# Side-chain swaps in an antibody Fv against ribosomal protein bS6

Target, the small ribosomal subunit protein bS6 from Alphaproteobacteria: MPLYEHVFISRQDLSGAQAESLVEHFGTVLSDNGGKVVDTEYWGVKTMAYKINKNRKGHYAYMRTDAPSDAVQEMERLMRLHDDVMRVLTIKVDEHQEGPSIQMQKRDEREDRRRERR

Starting Fv, heavy (VH) and light (VL) chains: VH: EVQLVESGGGLVQPGGSLRLSCAASGFTFSSYAIHWVRQAPGKGLEWVAATIIYSGRTTYADSVKGRFTISADTSKNTAYLQMNSLRAEDTAVYYCARKDIGGPSGMDYWGQGTLVTVSS VL: DIQMTQSPSSLSASVGDRVTITCRASQSIYRFLAWYQQKPGKAPKLLIYSASTLQSGVPSRFSGSRSGTDFTLTISSLQPEDFATYYCQQYSGGRTFGQGTKVEIK

Predicted complex (target, then binder):
């Protein structure tokens, strides 16, 4: 089956827990459609690099998947219809990285240093 | 009240066929996936197949691909498992269960099961 | 294929005991794990989904947790009705059950 990476962005006024629930929801949609969710990450609230509303922020979520293309298309269709999802990006890849993404490694290091100094 | 009732189990010889039914009531059938899960006597649970009712999409365990076909008839609120080329290792109690599409990721209601025995 | 290794295979306990059952996934499944309870002659019953979320109507003495690919079901104070077999199930890709843990009265 083809390999993909996904980033989707949900609206800022959700809680972190609500944003993580969306990851589970869409991961389950993919697995119900015959795909496999290899890994997921929640990157937290970030500023979107999009034009018109440049100061707009959102919850960034990341998924690594191994799925038939029609299962990915169904997940994307439901993401784009979801009231809380603002953006969806899917990239087909040749292989998945093992372990946490660079985004997670940097985020965790900063949070650990802050808690220690407190 | 939510109900799932399996039927169609029985004794069959190796190489034979059976069709199981899962009659659903008390919920909006098209909002769910129907799963079949089996349990050999004295053994654990094994997932078999699923169908997403609104789309008709099906998935199968490798152990049954090419031999079993899952389907549904929305006019009768019933899912089916057509089992062909049956083997002794297919002997089990077969449960149907529902899973809410887009909801929590568990099979929240199960039928009581129907016994399939594959023996000479 | 994602394998679920459940431990222990069986345990004996008394009413009031704290009981812990574990499942290990062969690869990352994030939080896509459910726990089921099954009594003899009956269908399984969903206890926990998303690794730690209690299904409606399930007593609060049941809890679930995740650490990486290790998942734990805990019964804080075992009751007579809790003597059963417990299964974990992953739903990250396909649906794979652990082999089960039988909880017996000592």
């Amino acid at each position: 089956m083809p390999l993909y990476e996904h980033v989707f962005i949900s609206r800022q006024d959700l809680s972190g827990a609500q944003a993580e629930s969306l990851v589970e929801h869409f991961g389950t949609v993919l697995s119900d459609n015959g795909g496999k969710v290899v890994d997921t990450e929640y990157w937290g609230v970030k500023t979107m690099a999009y034009k018109i509303n440049k100061n707009r922020k959102g919850h960034y979520a990341y998924m690594r998947t191994d799925a038939p293309s029609d299962a990915v298309q169904e997940m994307e269709r439901l993401m784009r219809l979801h009231d809380d999802v603002m953006r969806v990006l899917t990239i087909k890849v040749d292989e998945h990285q093992e372990g946490p993404s660079i985004q997670m490694q940097k985020r965790d290091e900063r949070e650990d240093r802050r808690r220690e100094r407190r | 009240e939510v109900q799932l009732v399996e039927s169609g189990g029985g004794l069959v010889q190796p190489g034979g066929s059976l069709r199981l039914s899962c009659a659903a009531s008390g919920f909006t059938f098209s909002s769910y996936a129907i799963h079949w899960v089996r349990q050999a006597p004295g053994k654990g649970l094994e997932w078999v197949a699923a169908t997403i009712i609104y789309s008709g999409r099906t998935t199968y365990a490798d152990s049954v691909k090419g031999r079993f076909t899952i389907s549904a008839d929305t006019s009768k609120n019933t899912a089916y498992l057509q089992m062909n080329s049956l083997r002794a290792e297919d002997t089990a109690v077969y449960y149907c269960a529902r899973k809410d599409i887009g909801g929590p990721s568990g099979m929240d209601y199960w039928g009581q099961g129907t016994l399939v025995t594959v023996s000479s | 294929d994602i394998q679920m290794t459940q431990s222990p295979s069986s345990l004996s306990a008394s009413v009031g005991d704290r009981v812990t059952i574990t499942c290990r996934a062969s690869q990352s499944i994030y939080r896509f794990l459910a726990w089921y309870q099954q009594k003899p002659g009956k269908a399984p019953k969903l206890l926990i989904y998303s690794a730690s979320t209690l299904q409606s109507g399930v007593p609060s003495r049941f809890s679930g947790s995740r650490s990486g690919t290790d998942f734990t079901l805990t019964i804080s104070s075992l009751q007579p009705e809790d003597f059963a077999t417990y299964y974990c199930q992953q739903y990250s890709g396909g649906r794979t059950f652990g082999q089960g843990t039988k909880v017996e009265i000592k």

The site covered a helical stretch of the target around E24 to N33, the adjoining strand from K36 to T40, and another helix carrying D70 and E74. Numbering is sequential along each chain, and antibody residues are labelled heavy or light. Every structure and binding effect here was predicted by computer, with no experimental measurement behind it.

Each variant was built on the running best, initially the starting Fv, and its swaps were carried forward only if it took the lead.

## 1. Light position 32

The binder was modified by an F to I swap at light position 32, and its predicted affinity fell sharply. In CDR-L1, the phenylalanine had rested against target E24, G27 and V37, and without it the complex could not be modelled reliably. Glycine leaves a helix surface exposed, and a flat ring probably covered that patch better than a shorter, branched side chain could.

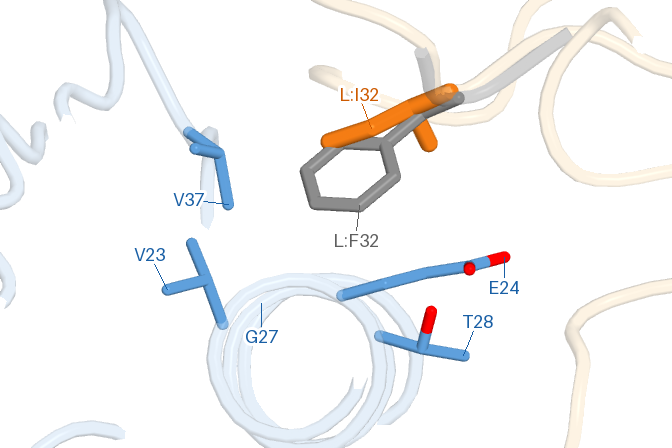
F to I at light position 32, laid onto the earlier pose near target E24, G27 and V37, with the old side chain gray, the new one orange and target residues blue. Only one of the repeated predictions is pictured each time, with dashes for its possible hydrogen bonds; the description keeps to bonds found in a majority of the models.

## 2. Heavy position 54 and light position 49

With Y to L at heavy position 54 and Y to H at light position 49, predicted binding suffered badly. Heavy Y54, in CDR-H2, had hydrogen-bonded to target E74, which a leucine side chain cannot do. Light Y49, in the framework, had made no consistent contact. No dependable pose emerged, and although the missing hydrogen bond was the likelier culprit, the swaps were not separated.

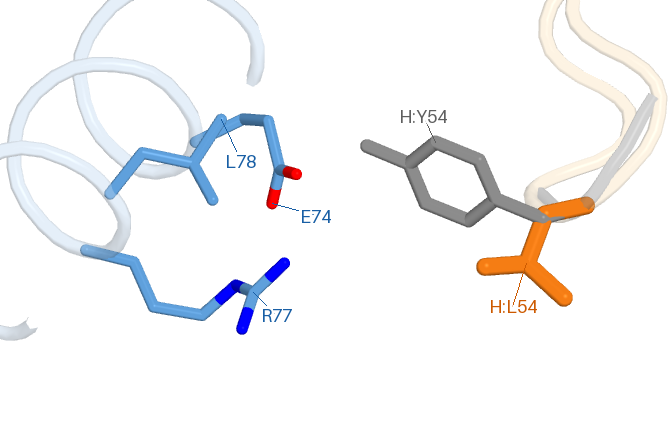
Y to L at heavy position 54, near target E74, R77 and L78.

## 3. Light position 92

S to M at light position 92 versus the running best: far weaker in the prediction. This CDR-L3 serine had bonded to the backbone of target V37 through both its own backbone and its hydroxyl. The methionine variant found no convincing binding position. Backbone pairing needs a close approach, which a long side chain may have obstructed.

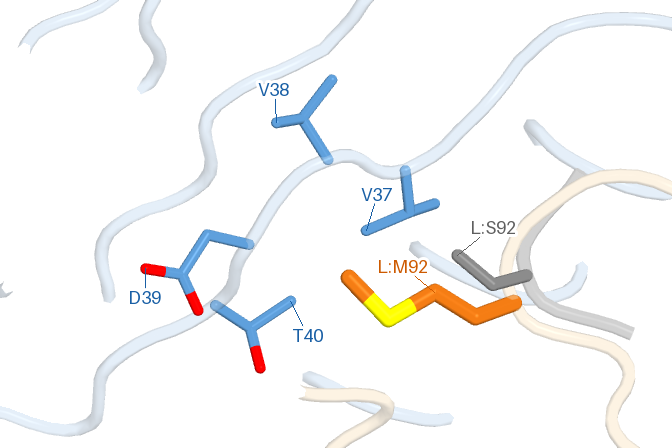
S to M at light position 92, beside the target strand from V37 to T40.

## 4. Light positions 30 and 93

Swapping Y to N at light position 30 and G to N at light position 93 lowered predicted affinity steeply. Light Y30 had lain against target T40, while light G93 had only brushed G35 and K36. The new pose was too uncertain to interpret. Asparagine could have cost nonpolar contact at the first position or strained the loop at the second.

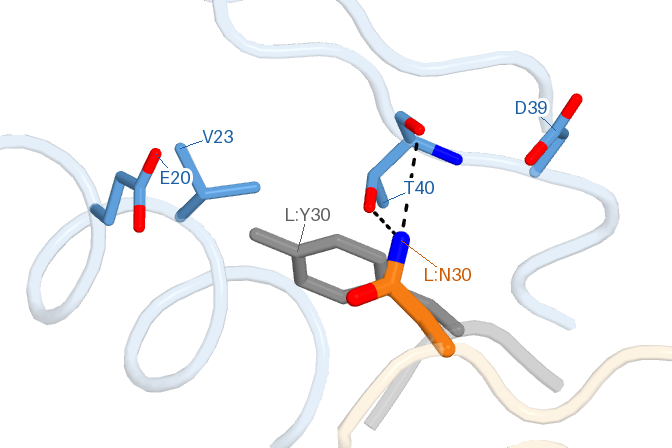
Y to N at light position 30, near target E20, V23, D39 and T40.

## 5. Heavy positions 54 and 57

As for Y to F at heavy position 54 with R to N at heavy position 57, predicted binding suffered heavily. Heavy R57 had leaned on target N33, hydrogen-bonded to its backbone and formed a salt bridge with D70. Asparagine lacks that reach and charge, and phenylalanine lacks the hydroxyl heavy Y54 had offered E74. No reliable pose remained, plausibly because CDR-H2 lost its links to both acidic residues.

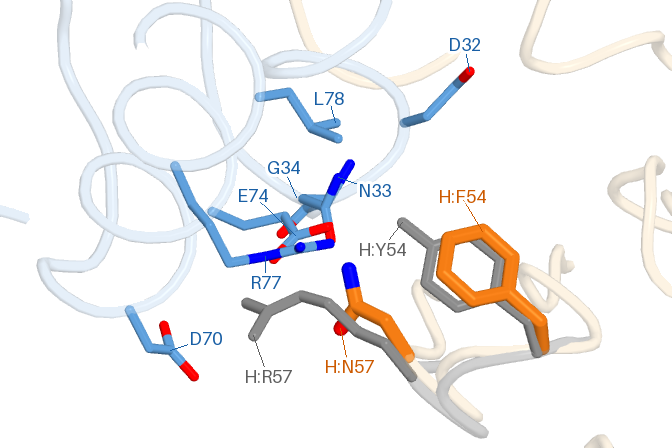
Y to F at heavy position 54 and R to N at heavy position 57, laid onto the earlier pose near target N33, D70 and E74.

## 6. Light positions 50 and 92

S to R at light position 50 plus S to F at light position 92, against the running best: predicted to be much weaker. Light S50, in CDR-L2, had hydrogen-bonded to target E24, and light S92 to V37. The variant could not be placed with any certainty. Phenylalanine may have crowded the strand as methionine seemed to, though the arginine could also have contributed.

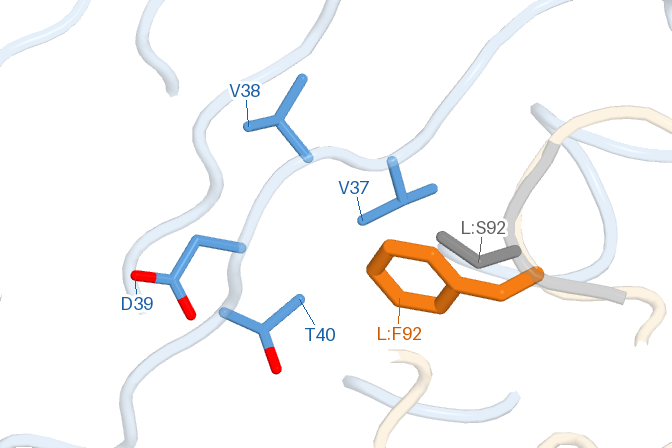
S to F at light position 92, beside target V37 to T40.

## 7. Light positions 92 and 95

The binder took S to A at light position 92 and R to K at light position 95, and its predicted affinity rose. Alanine gave up the hydroxyl bond but kept the backbone pairing with target V37, suggesting that small size mattered more than polarity. Lysine preserved the arginine's salt bridge to D32. Meanwhile heavy P104 settled against E24, and light R31 lost its salt bridge to E20. Neither swap could be credited alone, and both entered the running best.

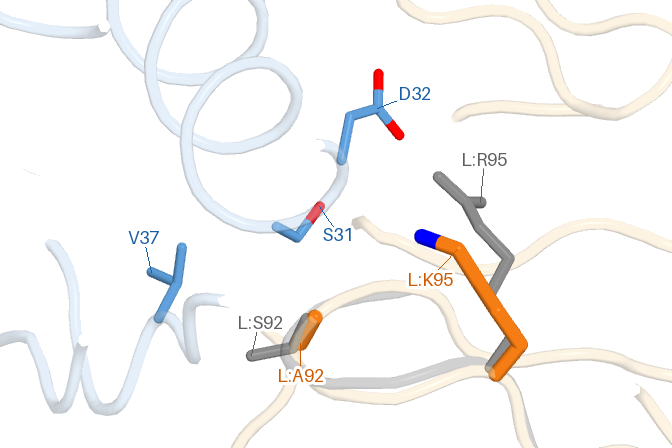
S to A at light position 92 and R to K at light position 95, with target S31, D32 and V37.

## 8. Light position 30

With Y to V at light position 30, predicted binding improved. In the running best, the tyrosine had been only grazing target E20, V23 and T40. Valine sat against D39, and nearby light S28 gained a hydrogen bond to the backbone of V38. The compact side chain seemingly let CDR-L1 fit the strand more closely. This swap was kept.

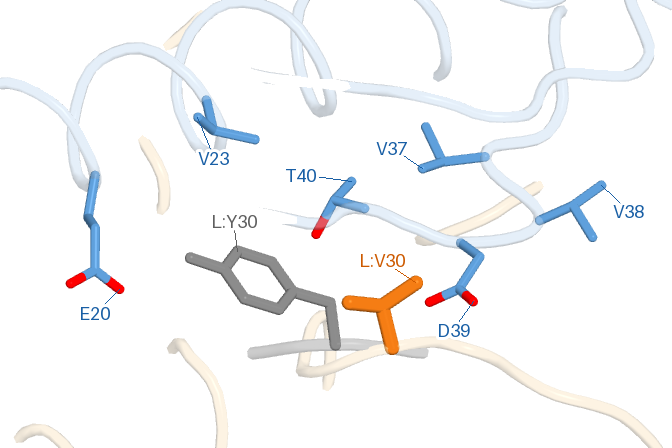
Y to V at light position 30, near target V38, D39 and T40.

## 9. Heavy position 101 and light position 32

I to R at heavy position 101 with F to I at light position 32, versus the running best: far weaker, as modelled. Heavy I101 had merely skimmed target H25 and D32, whereas light F32 had covered E24, G27, T28 and V37. No trustworthy pose was found. The light swap had been just as damaging alone in the starting Fv, so little could be learned about the arginine.

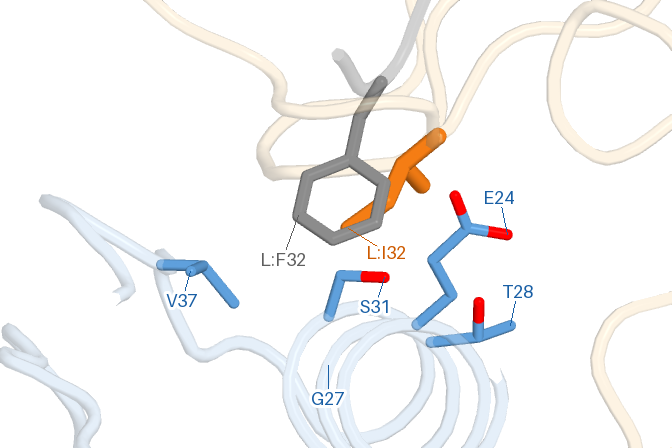
F to I at light position 32, facing target E24, G27, T28 and V37.

## 10. Heavy positions 99 and 102

Swapping K to R at heavy position 99 and G to R at heavy position 102 raised predicted affinity. In CDR-H3, heavy R99 kept the salt bridge to target D32, though not the lysine's close packing. Heavy R102 only brushed H25, losing the glycine's backbone hydrogen bonds to H25 and T28.

Heavy P104 gained contact with H25, but heavy I52 drew away from N33, and both heavy G103 and light F32 lost their hold on T28. These contacts did not readily explain the gain, although added positive charge may have suited the acidic site. Both swaps joined the running best.

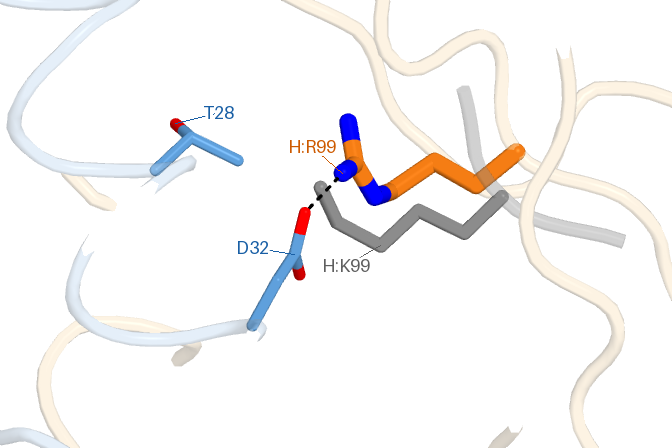
K to R at heavy position 99, with target T28 and D32.

## 11. Heavy positions 101 and 103

For I to T at heavy position 101 with G to F at heavy position 103, predicted binding was essentially unaffected. Both positions grazed target H25 before and after, and threonine lost a faint touch on D32. The added ring apparently found nothing to nestle against, and the running best stood.

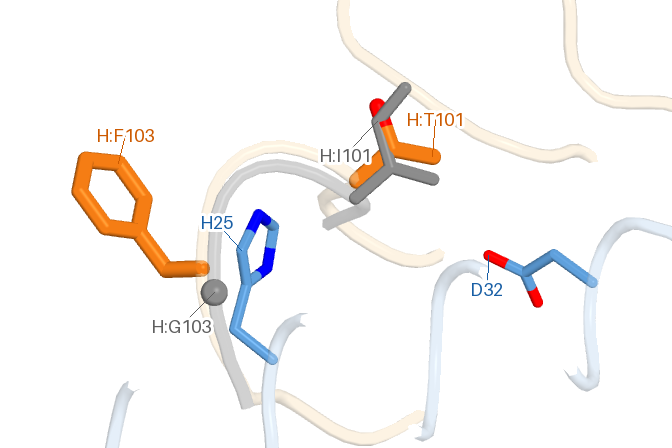
I to T at heavy position 101 and G to F at heavy position 103, near target H25 and D32.

## 12. Heavy positions 101 and 102

I to L at heavy position 101 plus R to Y at heavy position 102, against the running best: about equivalent in the prediction. Both remained marginal to the interface, near target H25. Heavy S105 gained hydrogen bonds to E24 and T28 and heavy I52 returned to N33, while heavy P104 left E24 and H25. These shifts may have cancelled out, and the charge at heavy position 102 looked dispensable.

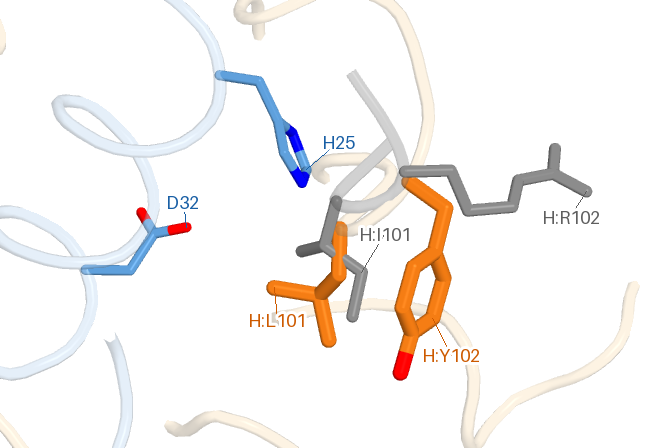
I to L at heavy position 101 and R to Y at heavy position 102, near target H25 and D32.

## 13. Heavy position 54 and light position 50

The binder received Y to M at heavy position 54 and S to R at light position 50, and its predicted affinity fell. Methionine lost the hydrogen bond to target E74 and made no lasting contact instead. Arginine replaced the serine's hydrogen bond to E24 with a salt bridge, but light Q27 lost its bond to K36 and light V30 slipped off T40. The new charge pair apparently could not offset these losses.

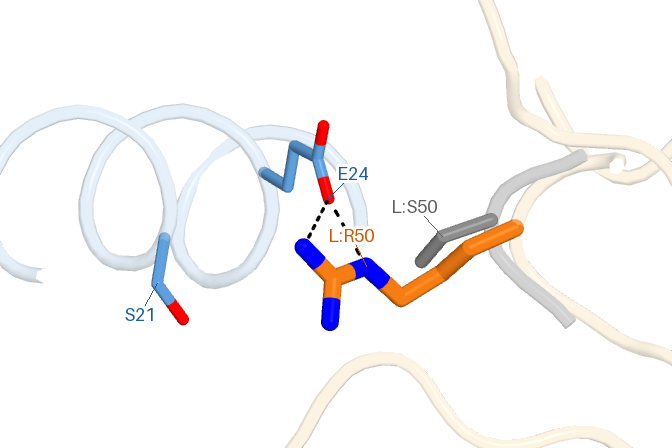
S to R at light position 50, with target S21 and E24.

## 14. Heavy position 101

With I to T at heavy position 101 alone, predicted binding was about the same. Isoleucine had lightly touched target H25 and D32, and threonine grazed only H25. Exchanging a nonpolar side chain for a polar one probably mattered little with so little surface engaged.

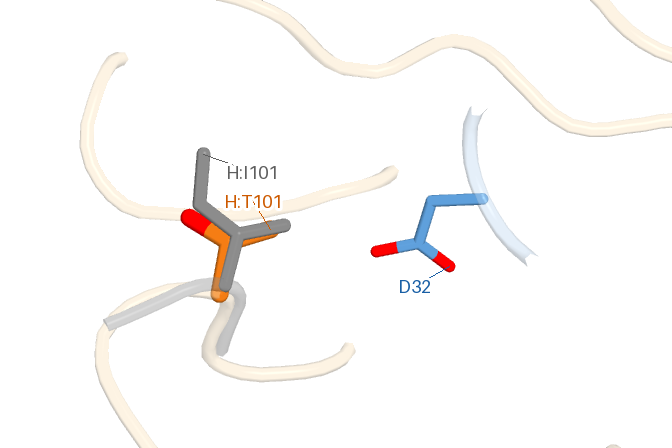
I to T at heavy position 101, near target D32.

## 15. Heavy position 59 and light position 93

T to L at heavy position 59 with G to S at light position 93, versus the running best: roughly equal, as computed. Both original residues had been at the fringe of the interface. Leucine now pressed against target D32 and serine against K36, yet closer contact brought no clear benefit, perhaps because neither formed a polar bond with its charged neighbour.

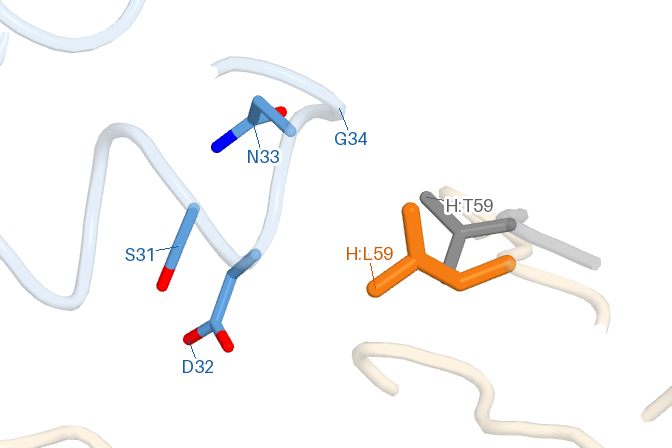
T to L at heavy position 59, near target D32, N33 and G34.

## 16. Heavy position 57 and light position 30

Swapping R to I at heavy position 57 and V to T at light position 30 lowered predicted affinity. Isoleucine still lay against target N33 but lost the arginine's hydrogen bonds to it and the salt bridge to D70. Threonine, shaped much like valine, kept the contacts with D39 and T40. That pointed to the heavy swap as the likelier cause, without isolating it.

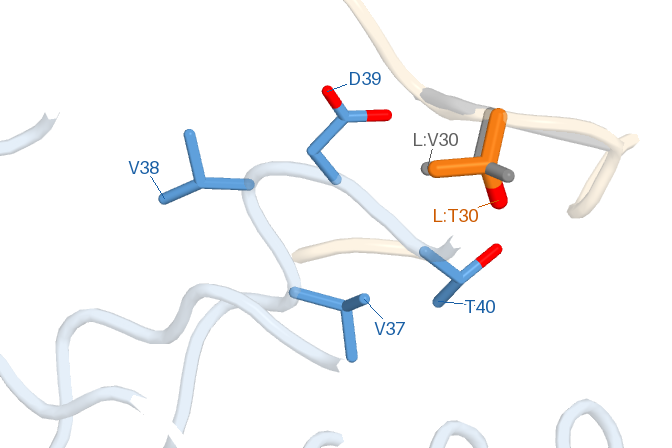
V to T at light position 30, beside target D39 and T40.

## 17. Heavy position 53

As for I to V at heavy position 53, predicted binding barely moved. Neither residue made sustained contact with the target, so trimming one carbon presumably left the working parts of CDR-H2 undisturbed.

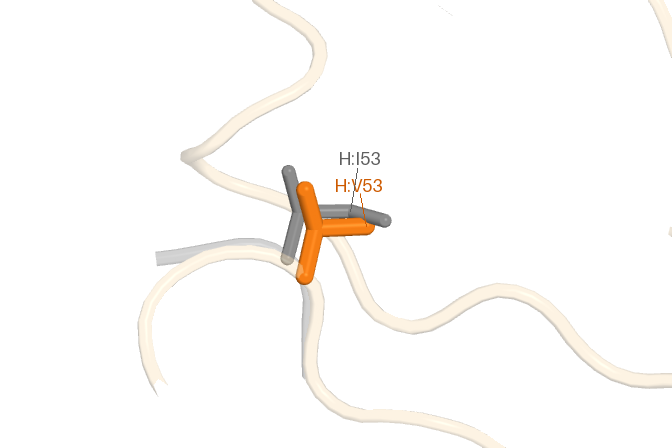
I to V at heavy position 53, with no target residue close enough to be drawn.

## The final design and what the target wants

The best design overall was variant 10, with a confidently modelled interface and far stronger predicted binding than the start. It carried light V30, A92 and K95 and heavy R99 and R102.

Final sequence: VH: EVQLVESGGGLVQPGGSLRLSCAASGFTFSSYAIHWVRQAPGKGLEWVAATIIYSGRTTYADSVKGRFTISADTSKNTAYLQMNSLRAEDTAVYYCARRDIRGPSGMDYWGQGTLVTVSS VL: DIQMTQSPSSLSASVGDRVTITCRASQSIVRFLAWYQQKPGKAPKLLIYSASTLQSGVPSRFSGSRSGTDFTLTISSLQPEDFATYYCQQYAGGKTFGQGTKVEIK

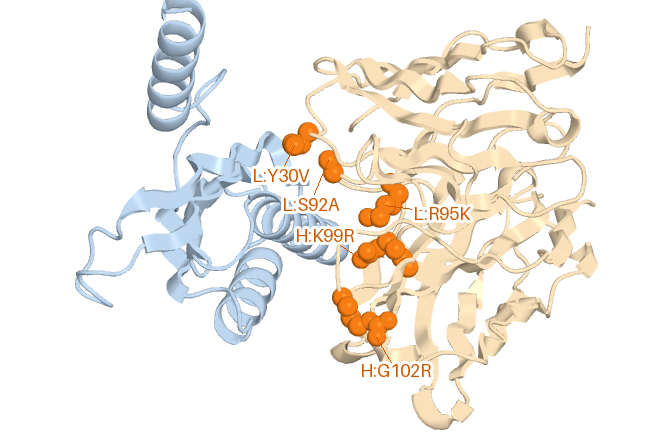
The whole final complex, with the target pale blue, the binder pale orange and side chains that differ from the start as orange spheres.

The predictions favored an aromatic ring at light position 32 over target E24, G27 and V37, and a small residue at light position 92 where the backbones paired at V37. A compact, branched side chain at light position 30 suited D39 and T40, with light Q27 and S28 bonding to the same strand.

The acidic residues were best served by positive charges at heavy position 99 and light position 95 for D32, a long arginine at heavy position 57 for D70 and N33, and hydroxyls at heavy position 54 for E74 and light position 50 for E24. Evidence for these came only from paired swaps.

The predictions argued against bulk at light position 92, losing the ring at light position 32, and stripping the polar groups from heavy Y54 and R57. Heavy positions 53, 59 and 101 to 103 tolerated several swaps in the later designs, without any predicted gain.